The binder covered a patch of an oxidoreductase from Pirellulaceae where strands, their adjoining loops and part of a helix come together, presenting a mix of charged, polar and aromatic side chains. The binder was an antibody Fv, with residues numbered sequentially along each chain rather than by an antibody convention. All structures and binding effects described here were inferred by computation, and none was observed experimentally.

Target: MNSLQLRSATRERNRCSYWDYYVDDRRLADVLDVGDFIPPIGWLGSVTELHFLSMLLRAADGDLSGNRAPLFVCAECADYGCGVLSCNIDRTYEGIVWRDFGMQTDYDDELIVDDRYRDRIYTFDPTEYYRTFSGHYDLAKSGG

Starting Fv: VH: QVQLQQSGAELVRPGTSVKISCKASGYDFTLLIIGWVKQRPGHGLEWIGDIDNNDGKTNYNEKFKGKATLTADTSSSTAYMQLSSLTSEDSAVYFCATIVKGETYWGQGTTLTVSS VL: DIQMTQSSSSFSVSLGDRTTITCKASEDISNKLAWFQQKPGNAPRLLISGATTLATGVPSRFSGSGSGKDYTLSITSLQTEDVATYYCQQLSKLPFTFGGGTKLEIK

This is the structural model for those sequences.
């Protein structure tokens, strides 16, 4: 069972404050080497952020081809046309599973997988997972 | 800790339907996947299917498609299995079960007797 | 469907002895295997998850091993309360099938 936390971070290039994924106490962006893409949490307007969080909570279908959820988006605009690192989010008897990581856009069905993403699977405790993202959903909903 | 409490024994006639309940407590019901298992004497354990209480999505063993229908009621924290078109082959003990943090928890079982 | 085969339907063992129960899957299940103990009139009880992980409250005389298709439940120093039927279950691929059970008796 992997651990999951969101930790506050600042992107130096534009001084954007956001919430970053930490899996097993390691920054997921570093583990996956996602470059300048950041999680869509803590820096977008309330409506947009709630939609992203709904996909992470599995309360909405994924926006991307294959019913996939965005994990990291363009730090300038969050437009899927600029590229998005996505995954499948599944509920199994083991827990909430993030798998099949890849880079894609919203204008075709191509999914780009390389050695950074290949065969990575994370399994989270459902109580911890839902508590984490529901807390941030409530924060975003209250304007906070 | 999770507890699963099943409805009581049923004695029913062939060709009818029955609905067995499984009430969960001690855990958030919406975070559970409830599985169902059939046990006939001398036949061991058979996995029937499961339901994700969060969205109602089901998986069925092909053997039980058309026989079993799984549902969940979040307002009562209760999962249900309906068995239809009952025959003597459906006489068994039925269990609900769930897995929380790698540990399997079982209901106490519901005995169904289909008697002509 | 993945078929789960247990080595014997029953056998007798002396108190205090070590015994093993085997379970063979028809394809690789990647350690996604659970062992259950069931006594007459009761629900099954989890003993081992993930092929090797001892469940909470289960005595340390129980252990699980194996990989791929071949899995083993071991009971050291058999006790009277260990008289039961033992089932394996694979959790790798739907439908999540059980072995046929192994009834353990004391002689």
């Amino acid at each position: 069972m992997n651990s999951l936390q969101l930790r506050s971070a600042t992107r130096e290039r534009n001084r954007c404050s956001y919430w970053d994924y930490y899996v097993d106490d390691r920054r997921l962006a570093d583990v996956l080497d996602v470059g300048d893409f950041i999680p869509p949490i803590g820096w977008l307007g309330s409506v947009t952020e709630l939609h992203f969080l709904s996909m992470l909570l599995r309360a909405a279908d994924g926006d991307l081809s294959g019913n996939r959820a965005p994990l990291f988006v363009c730090a300038e605009c969050a437009d899927y046309g600029c590229g998005v690192l996505s995954c499948n989010i599944d509920r199994t008897y083991e827990g909430i599973v993030w798998r099949d990581f890849g880079m894609q856009t919203d204008y075709d069905d191509e999914l780009i997988v390389d050695d950074r993403y290949r065969d990575r699977i994370y399994t989270f405790d459902p109580t911890e997972y839902y508590r984490t993202f529901s807390g941030h959903y409530d924060l975003a909903k209250s304007g906070g | 800790q999770v507890q699963l409490q099943q409805s009581g024994a049923e004695l029913v006639r062939p060709g009818t339907s029955v609905k067995i309940s499984c009430k969960a407590s001690g855990y958030d019901f919406t975070l559970l996947i409830i599985g169902w298992v059939k046990q006939r004497p001398g036949h061991g354990l058979e996995w029937i299917g499961d339901i994700d209480n969060n969205d109602g999505k089901t998986n069925y063993n092909e053997k039980f498609k058309g026989k079993a229908t799984l549902t969940a009621d979040t307002s009562s924290s209760t999962a249900y299995m309906q068995l239809s078109s009952l025959t003597s082959e459906d006489s068994a003990v039925y269990f609900c079960a769930t897995i929380v943090k790698g540990e399997t928890y079982w209901g106490q079982g519901t005995t169904l007797t289909v008697s002509s | 469907d993945i078929q789960m085969t247990q080595s014997s339907s029953s056998f007798s063992v002396s108190l205090g002895d070590r015994t093993t129960i085997t379970c063979k899957a028809s394809e690789d299940i990647s350690n996604k295997l659970a062992w259950f103990q069931q006594k007459p009139g009761n629900a099954p009880r989890l003993l081992i998850s993930g092929a090797t992980t001892l469940a909470t409250g289960v005595p340390s005389r129980f252990s699980g091993s194996g990989s791929g298709k071949d899995y083993t439940l071991s009971i050291t120093s058999l006790q009277t309360e260990d008289v039961a039927t033992y089932y394996c279950q694979q959790l790798s691929k739907l439908p999540f099938t059980f072995g046929g059970g192994t009834k353990l008796e004391i002689k």

In the starting model, CDR-H1 lay across the strand and helix. VH Tyr27 hydrogen-bonded to target Thr127, VH Leu31 rested on Thr127 and Tyr130 while its backbone bonded to Arg91, and VH Ile33 lay against Arg91 and Thr92. VH Asp52 and Asp55 formed salt bridges with target Arg58. VH Ile99 and VL Leu91 met target Tyr93, VH Lys101 leaned on target Asp125, and VL Lys32 paired with target Glu94. Below, residues labelled VH or VL belong to the binder, and all others to the target.

VH Leu32Tyr, in CDR-H1, was expected to raise affinity for the target. The leucine had only grazed Arg91. The tyrosine lay against Asp125 and Pro126, hydrogen-bonded to Asp125 and Thr127, and bonded to Arg91 through its backbone. A ring tipped with a hydroxyl plausibly suited this spot, where a proline sits between polar side chains. The pose also shifted: VH Asp52 traded Arg58 for Arg91, VH Thr30 gained a backbone hydrogen bond to Arg91, and VH Ile33 reached Tyr93, while the links from VH Tyr27 to Thr127 and VH Asp55 to Arg58 were lost. This mutant became the running best.

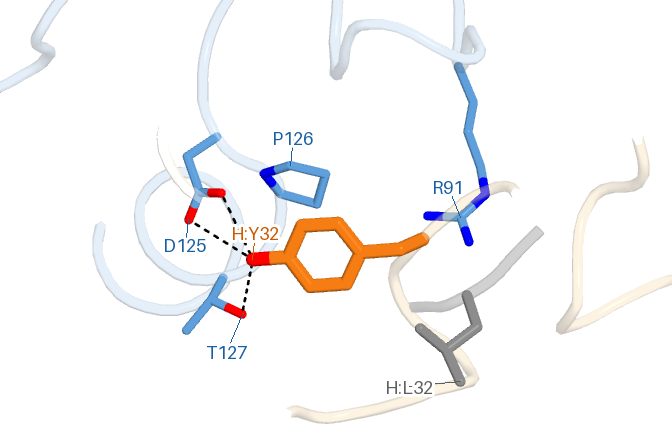
VH Leu32Tyr with target Arg91, Asp125, Pro126 and Thr127, showing the old side chain in gray, the new one in orange and target residues in blue. Dashes in these pictures mark polar contacts in a single prediction; only those that persist from model to model count as bonds in the text.

The VH Tyr32Phe mutant showed much poorer predicted binding. Phenylalanine kept the ring but lacked the hydroxyl, and the complex could no longer be modelled with confidence. There were no reliable new contacts to inspect, but the comparison suggested that tyrosine's hydrogen bonding near Asp125 and Thr127 mattered. The tyrosine stayed.

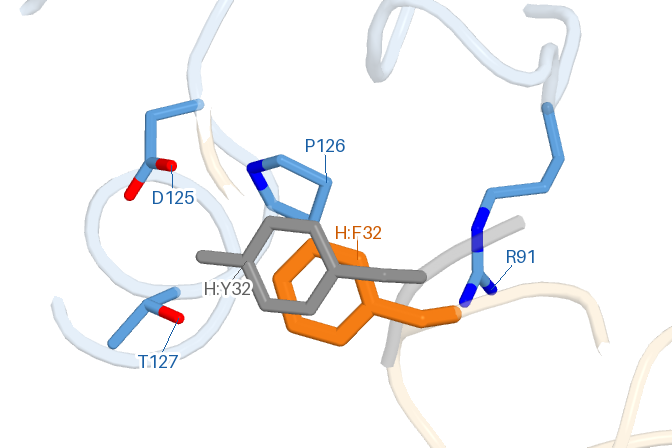
VH Tyr32Phe beside target Arg91, Asp125, Pro126 and Thr127.

VH Tyr32Trp was predicted to make the Fv bind the target far worse. Again no dependable pose emerged. Tryptophan can donate a hydrogen bond, but from a different position on a broader ring system, so it probably could not reproduce tyrosine's fit against Asp125, Pro126 and Thr127. The edit was dropped.

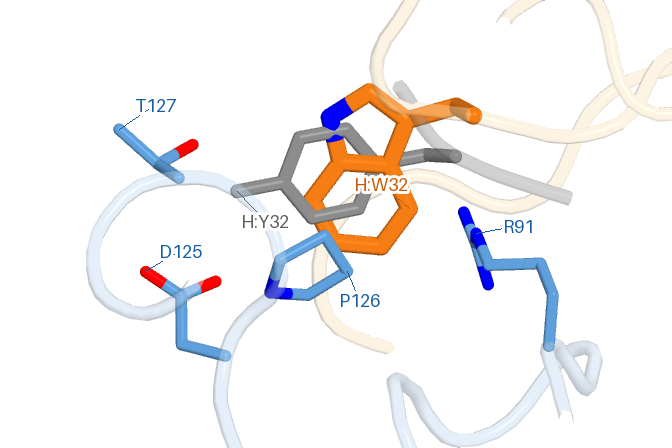
VH Tyr32Trp near target Arg91, Asp125, Pro126 and Thr127.

Under VH Lys101Gly, in CDR-H3, modelled binding was better. The lysine had rested against Asp125 without a salt bridge, and its hydrogen bond to that residue came from the backbone. Glycine preserved this bond, and framework residue VH Trp47 came into contact with Tyr93. Removing a long, flexible side chain may have let the loop and its neighbours settle more closely. The edit joined VH Tyr32 in the running best.

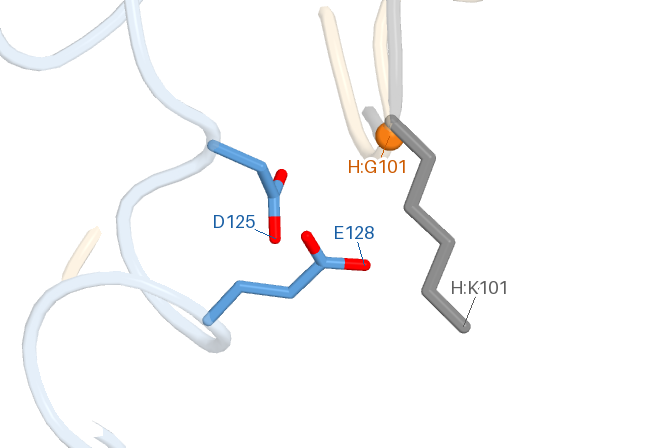
VH Lys101Gly with target Asp125 and Glu128.

I read VH Leu31Ile, in CDR-H1, as a large predicted loss for binding. Like leucine, isoleucine touched Pro126 and Tyr130 and made a backbone hydrogen bond to Arg91, and it also reached Thr127. VH Ile33 and Asp52 gained packing against Arg91, and VH Asp50 against Tyr93, while VH Trp47 left Tyr93. These contacts did not explain so large a drop, though branching next to the backbone may have strained the loop. Leucine was retained.

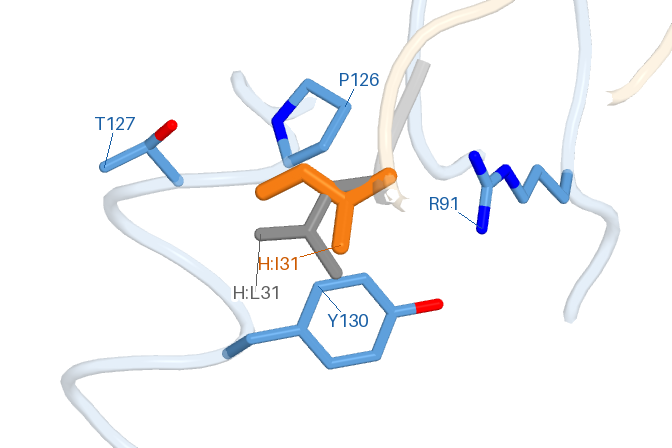
VH Leu31Ile against target Arg91, Pro126, Thr127 and Tyr130.

With VH Tyr32Val, binding fell sharply, per the model. In the running best, the tyrosine lay on Asp125 and Pro126 and hydrogen-bonded to Asp125 and Thr127, including the backbone of the latter. Valine offered neither the reach nor a polar tip, a likely reason that the mutant could not be placed reliably on the target. It was not kept.

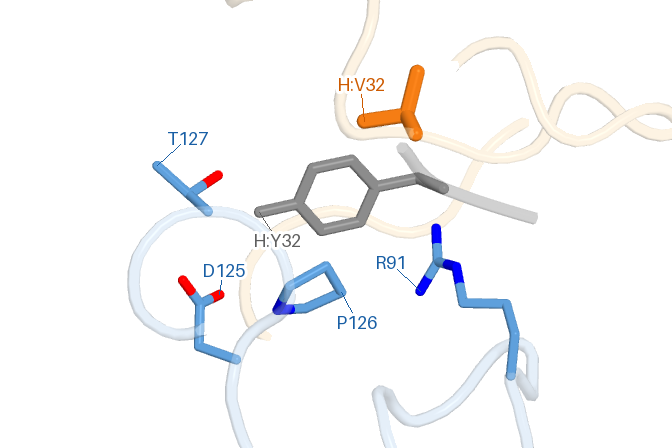
VH Tyr32Val alongside target Arg91, Asp125, Pro126 and Thr127.

VH Ile99Val, in CDR-H3, was expected to lower affinity substantially. Isoleucine had spanned Tyr93 and Glu94, whereas valine, one carbon smaller, reached only Tyr93. VH Asp50 gained a hydrogen bond and packing with Tyr93, and VH Ile33 met Arg91. However, VH Trp47 lost Tyr93, VH Tyr32 no longer packed against Asp125, and the backbone bond from VH Thr30 to Arg91 disappeared. A small gap here seemed to disturb the fit well beyond the edited residue. Isoleucine stayed.

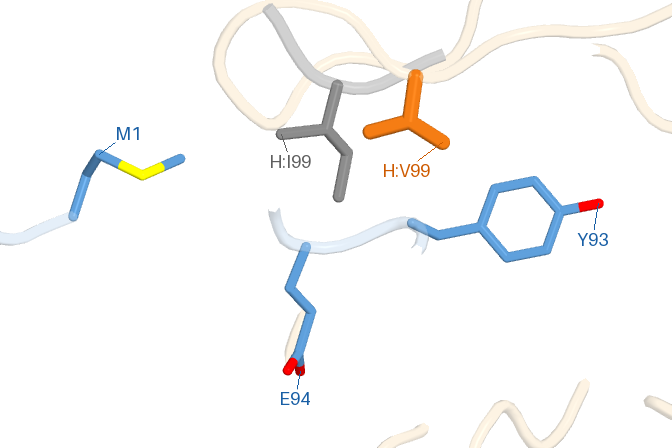
VH Ile99Val with target Met1, Tyr93 and Glu94.

The VH Ile99His mutant showed poorer computed binding, although the drop was less severe than with valine. Histidine still touched both Tyr93 and Glu94, but VH Trp47, VL Leu91 and VL Phe96 all lost their packing against Tyr93. The flat, polar ring apparently had enough reach but a shape that unsettled the hydrophobic cluster around that tyrosine. The running best was unchanged.

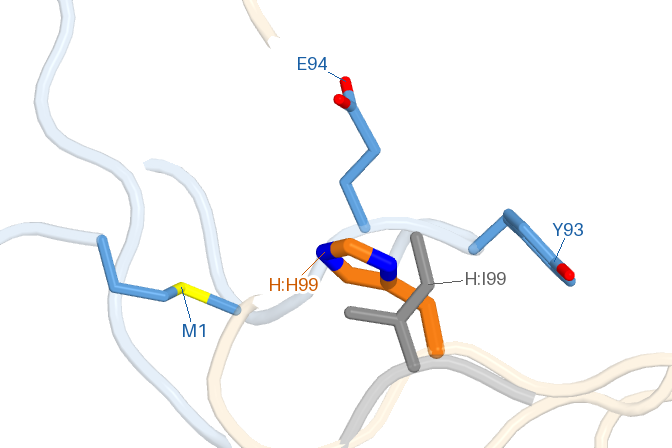
VH Ile99His near target Met1, Tyr93 and Glu94.

VH Tyr32Trp, now in the background containing VH Gly101, was again predicted to make the Fv bind far worse. Tyrosine's contacts with Asp125, Pro126 and Thr127 gave way to a complex too uncertain to interpret. Trimming the CDR-H3 side chain had evidently not made the larger ring acceptable, and the edit was discarded.

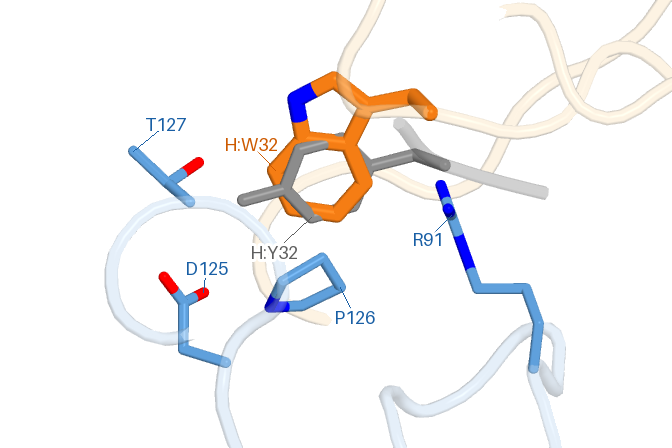
VH Tyr32Trp in the VH Gly101 background, with target Arg91, Asp125, Pro126 and Thr127.

Under VH Thr104Val, in CDR-H3, predicted binding was much worse. The threonine had made only glancing contact with Tyr93, yet exchanging its hydroxyl for a methyl left no trustworthy pose. Its contact with the target could not account for this. The hydroxyl may have helped hold the loop in shape, but that remained a guess. Threonine was kept.

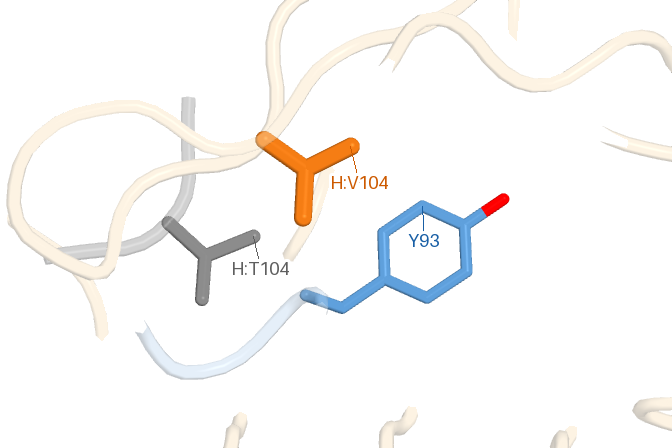
VH Thr104Val beside target Tyr93.

As I saw it, VH Leu31Lys was a heavy loss for modelled binding. Leucine had rested on Pro126 and Tyr130, with its backbone bonded to Arg91, and the lysine mutant yielded no credible placement. A charged side chain was probably a poor match for those ring surfaces, particularly near a positive arginine. Together with the isoleucine result, this suggested that both shape and nonpolar character counted here. Leucine remained.

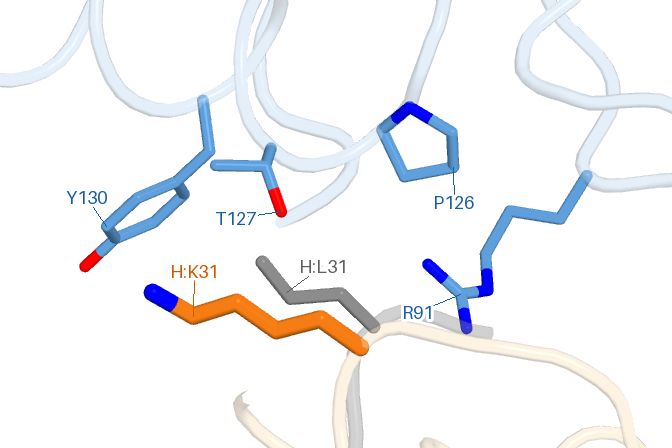
VH Leu31Lys laid onto the earlier design's pose, with target Arg91, Pro126, Thr127 and Tyr130.

With VH Ile33Phe, in CDR-H1, binding rose, per the model. Isoleucine had covered Thr92 and Tyr93, and phenylalanine extended that coverage to Arg91. VH Asp50 also came against Tyr93, while VH Thr30 gave up its backbone hydrogen bond to Arg91. The broad ring may have offered one good way to fit this stretch of the target. The edit was carried forward with VH Tyr32 and Gly101.

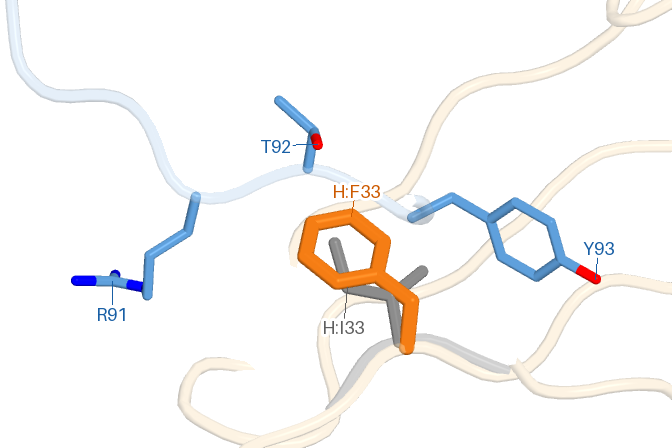
VH Ile33Phe against target Arg91, Thr92 and Tyr93.

VH Asn54Val, in CDR-H2, was expected to leave affinity about intact. Asparagine had lain against Arg91, and valine scarcely reached it. The contact therefore looked peripheral, contributing little that the rest of the interface could not supply. With no clear advantage, the mutant did not replace the running best.

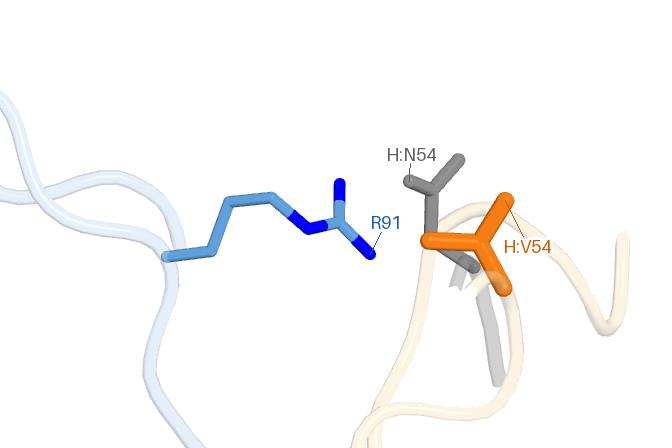
VH Asn54Val next to target Arg91.

The VH Asp52Glu mutant, also altered in CDR-H2, showed far poorer predicted binding. Glutamate maintained the salt bridge to Arg91 and added packing against it. Elsewhere, VH Ala97 gained a backbone hydrogen bond to Tyr93, but VH Trp47 and VL Leu91 lost their hold on that residue. Charge alone was evidently insufficient, and accommodating the extra methylene may have displaced the Fv around Tyr93. Aspartate stayed.

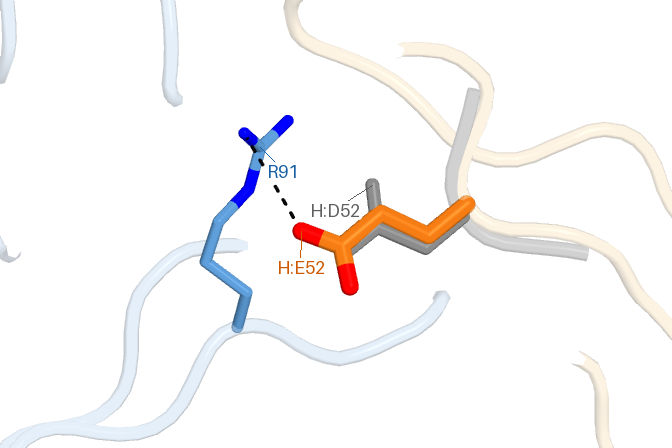
VH Asp52Glu facing target Arg91.

VH Phe33Ser was predicted to make the Fv bind about the same. Serine touched only Tyr93, giving up phenylalanine's contacts with Arg91 and Thr92, while the backbone bond from VH Thr30 to Arg91 returned. That bond may have offset the lost packing, but the isoleucine design had it too, so the contacts did not fully explain the pattern. An aromatic ring seemed not to be required here. Phenylalanine remained in the running best.

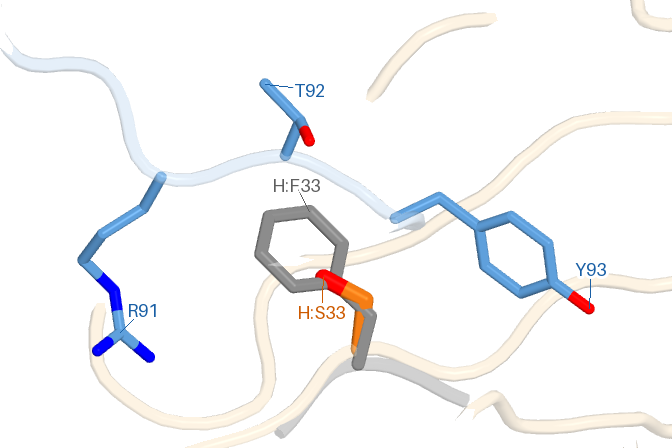
VH Phe33Ser with target Arg91, Thr92 and Tyr93.

Under VH Asp52Ser, computed binding was much worse. The short, neutral serine hardly reached Arg91, and the salt bridge was gone. As with glutamate, VH Ala97 gained a backbone bond to Tyr93 while VH Trp47 lost contact with it, and this time VL Lys32 also lost a hydrogen bond to Thr123. The two substitutions together implied that this position needed both the charge and the length of aspartate. The edit was not adopted.

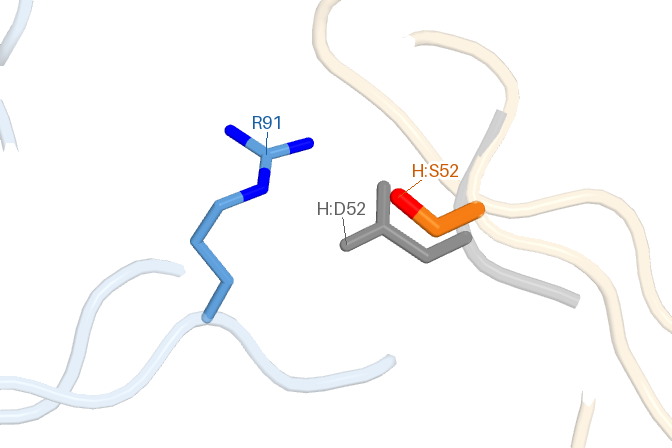
VH Asp52Ser near target Arg91.

The best design overall was VH Leu32Tyr/Lys101Gly/Ile33Phe, with VL unchanged. It was predicted to bind far better than the starting Fv, and its interface was modelled with confidence.

Final Fv: VH: QVQLQQSGAELVRPGTSVKISCKASGYDFTLYFIGWVKQRPGHGLEWIGDIDNNDGKTNYNEKFKGKATLTADTSSSTAYMQLSSLTSEDSAVYFCATIVGGETYWGQGTTLTVSS VL: DIQMTQSSSSFSVSLGDRTTITCKASEDISNKLAWFQQKPGNAPRLLISGATTLATGVPSRFSGSGSGKDYTLSITSLQTEDVATYYCQQLSKLPFTFGGGTKLEIK

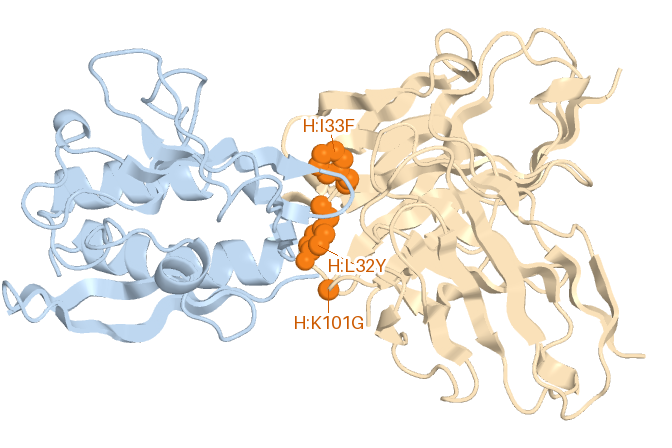
The whole final complex, with the target in pale blue, the binder in pale orange and the side chains that differ from the start as orange spheres.

Taken together, the predictions favored a binder that fitted closely around the target's Asp125 to Tyr130 stretch and its Arg91 to Glu94 stretch. At the first, they favored tyrosine at VH 32 to combine ring packing with hydrogen bonds to Asp125 and Thr127, leucine at VH 31 against Pro126 and Tyr130, and glycine over lysine at VH 101, where the backbone bonded to Asp125. At the second, they favored aspartate at VH 52 for the salt bridge to Arg91, and isoleucine at VH 99 against Tyr93 and Glu94. VH Trp47, VL Leu91 and VL Phe96 helped enclose Tyr93, and VL Lys32 paired with Glu94, though none of these was edited. VH 33 accepted phenylalanine or serine about equally, and VH 54 accepted asparagine or valine. The predictions argued against removing the hydroxyl at VH 32 or VH 104, enlarging the ring at VH 32, placing a positive charge or a branch next to the backbone at VH 31, lengthening or neutralizing VH Asp52, and loosening the packing around Tyr93.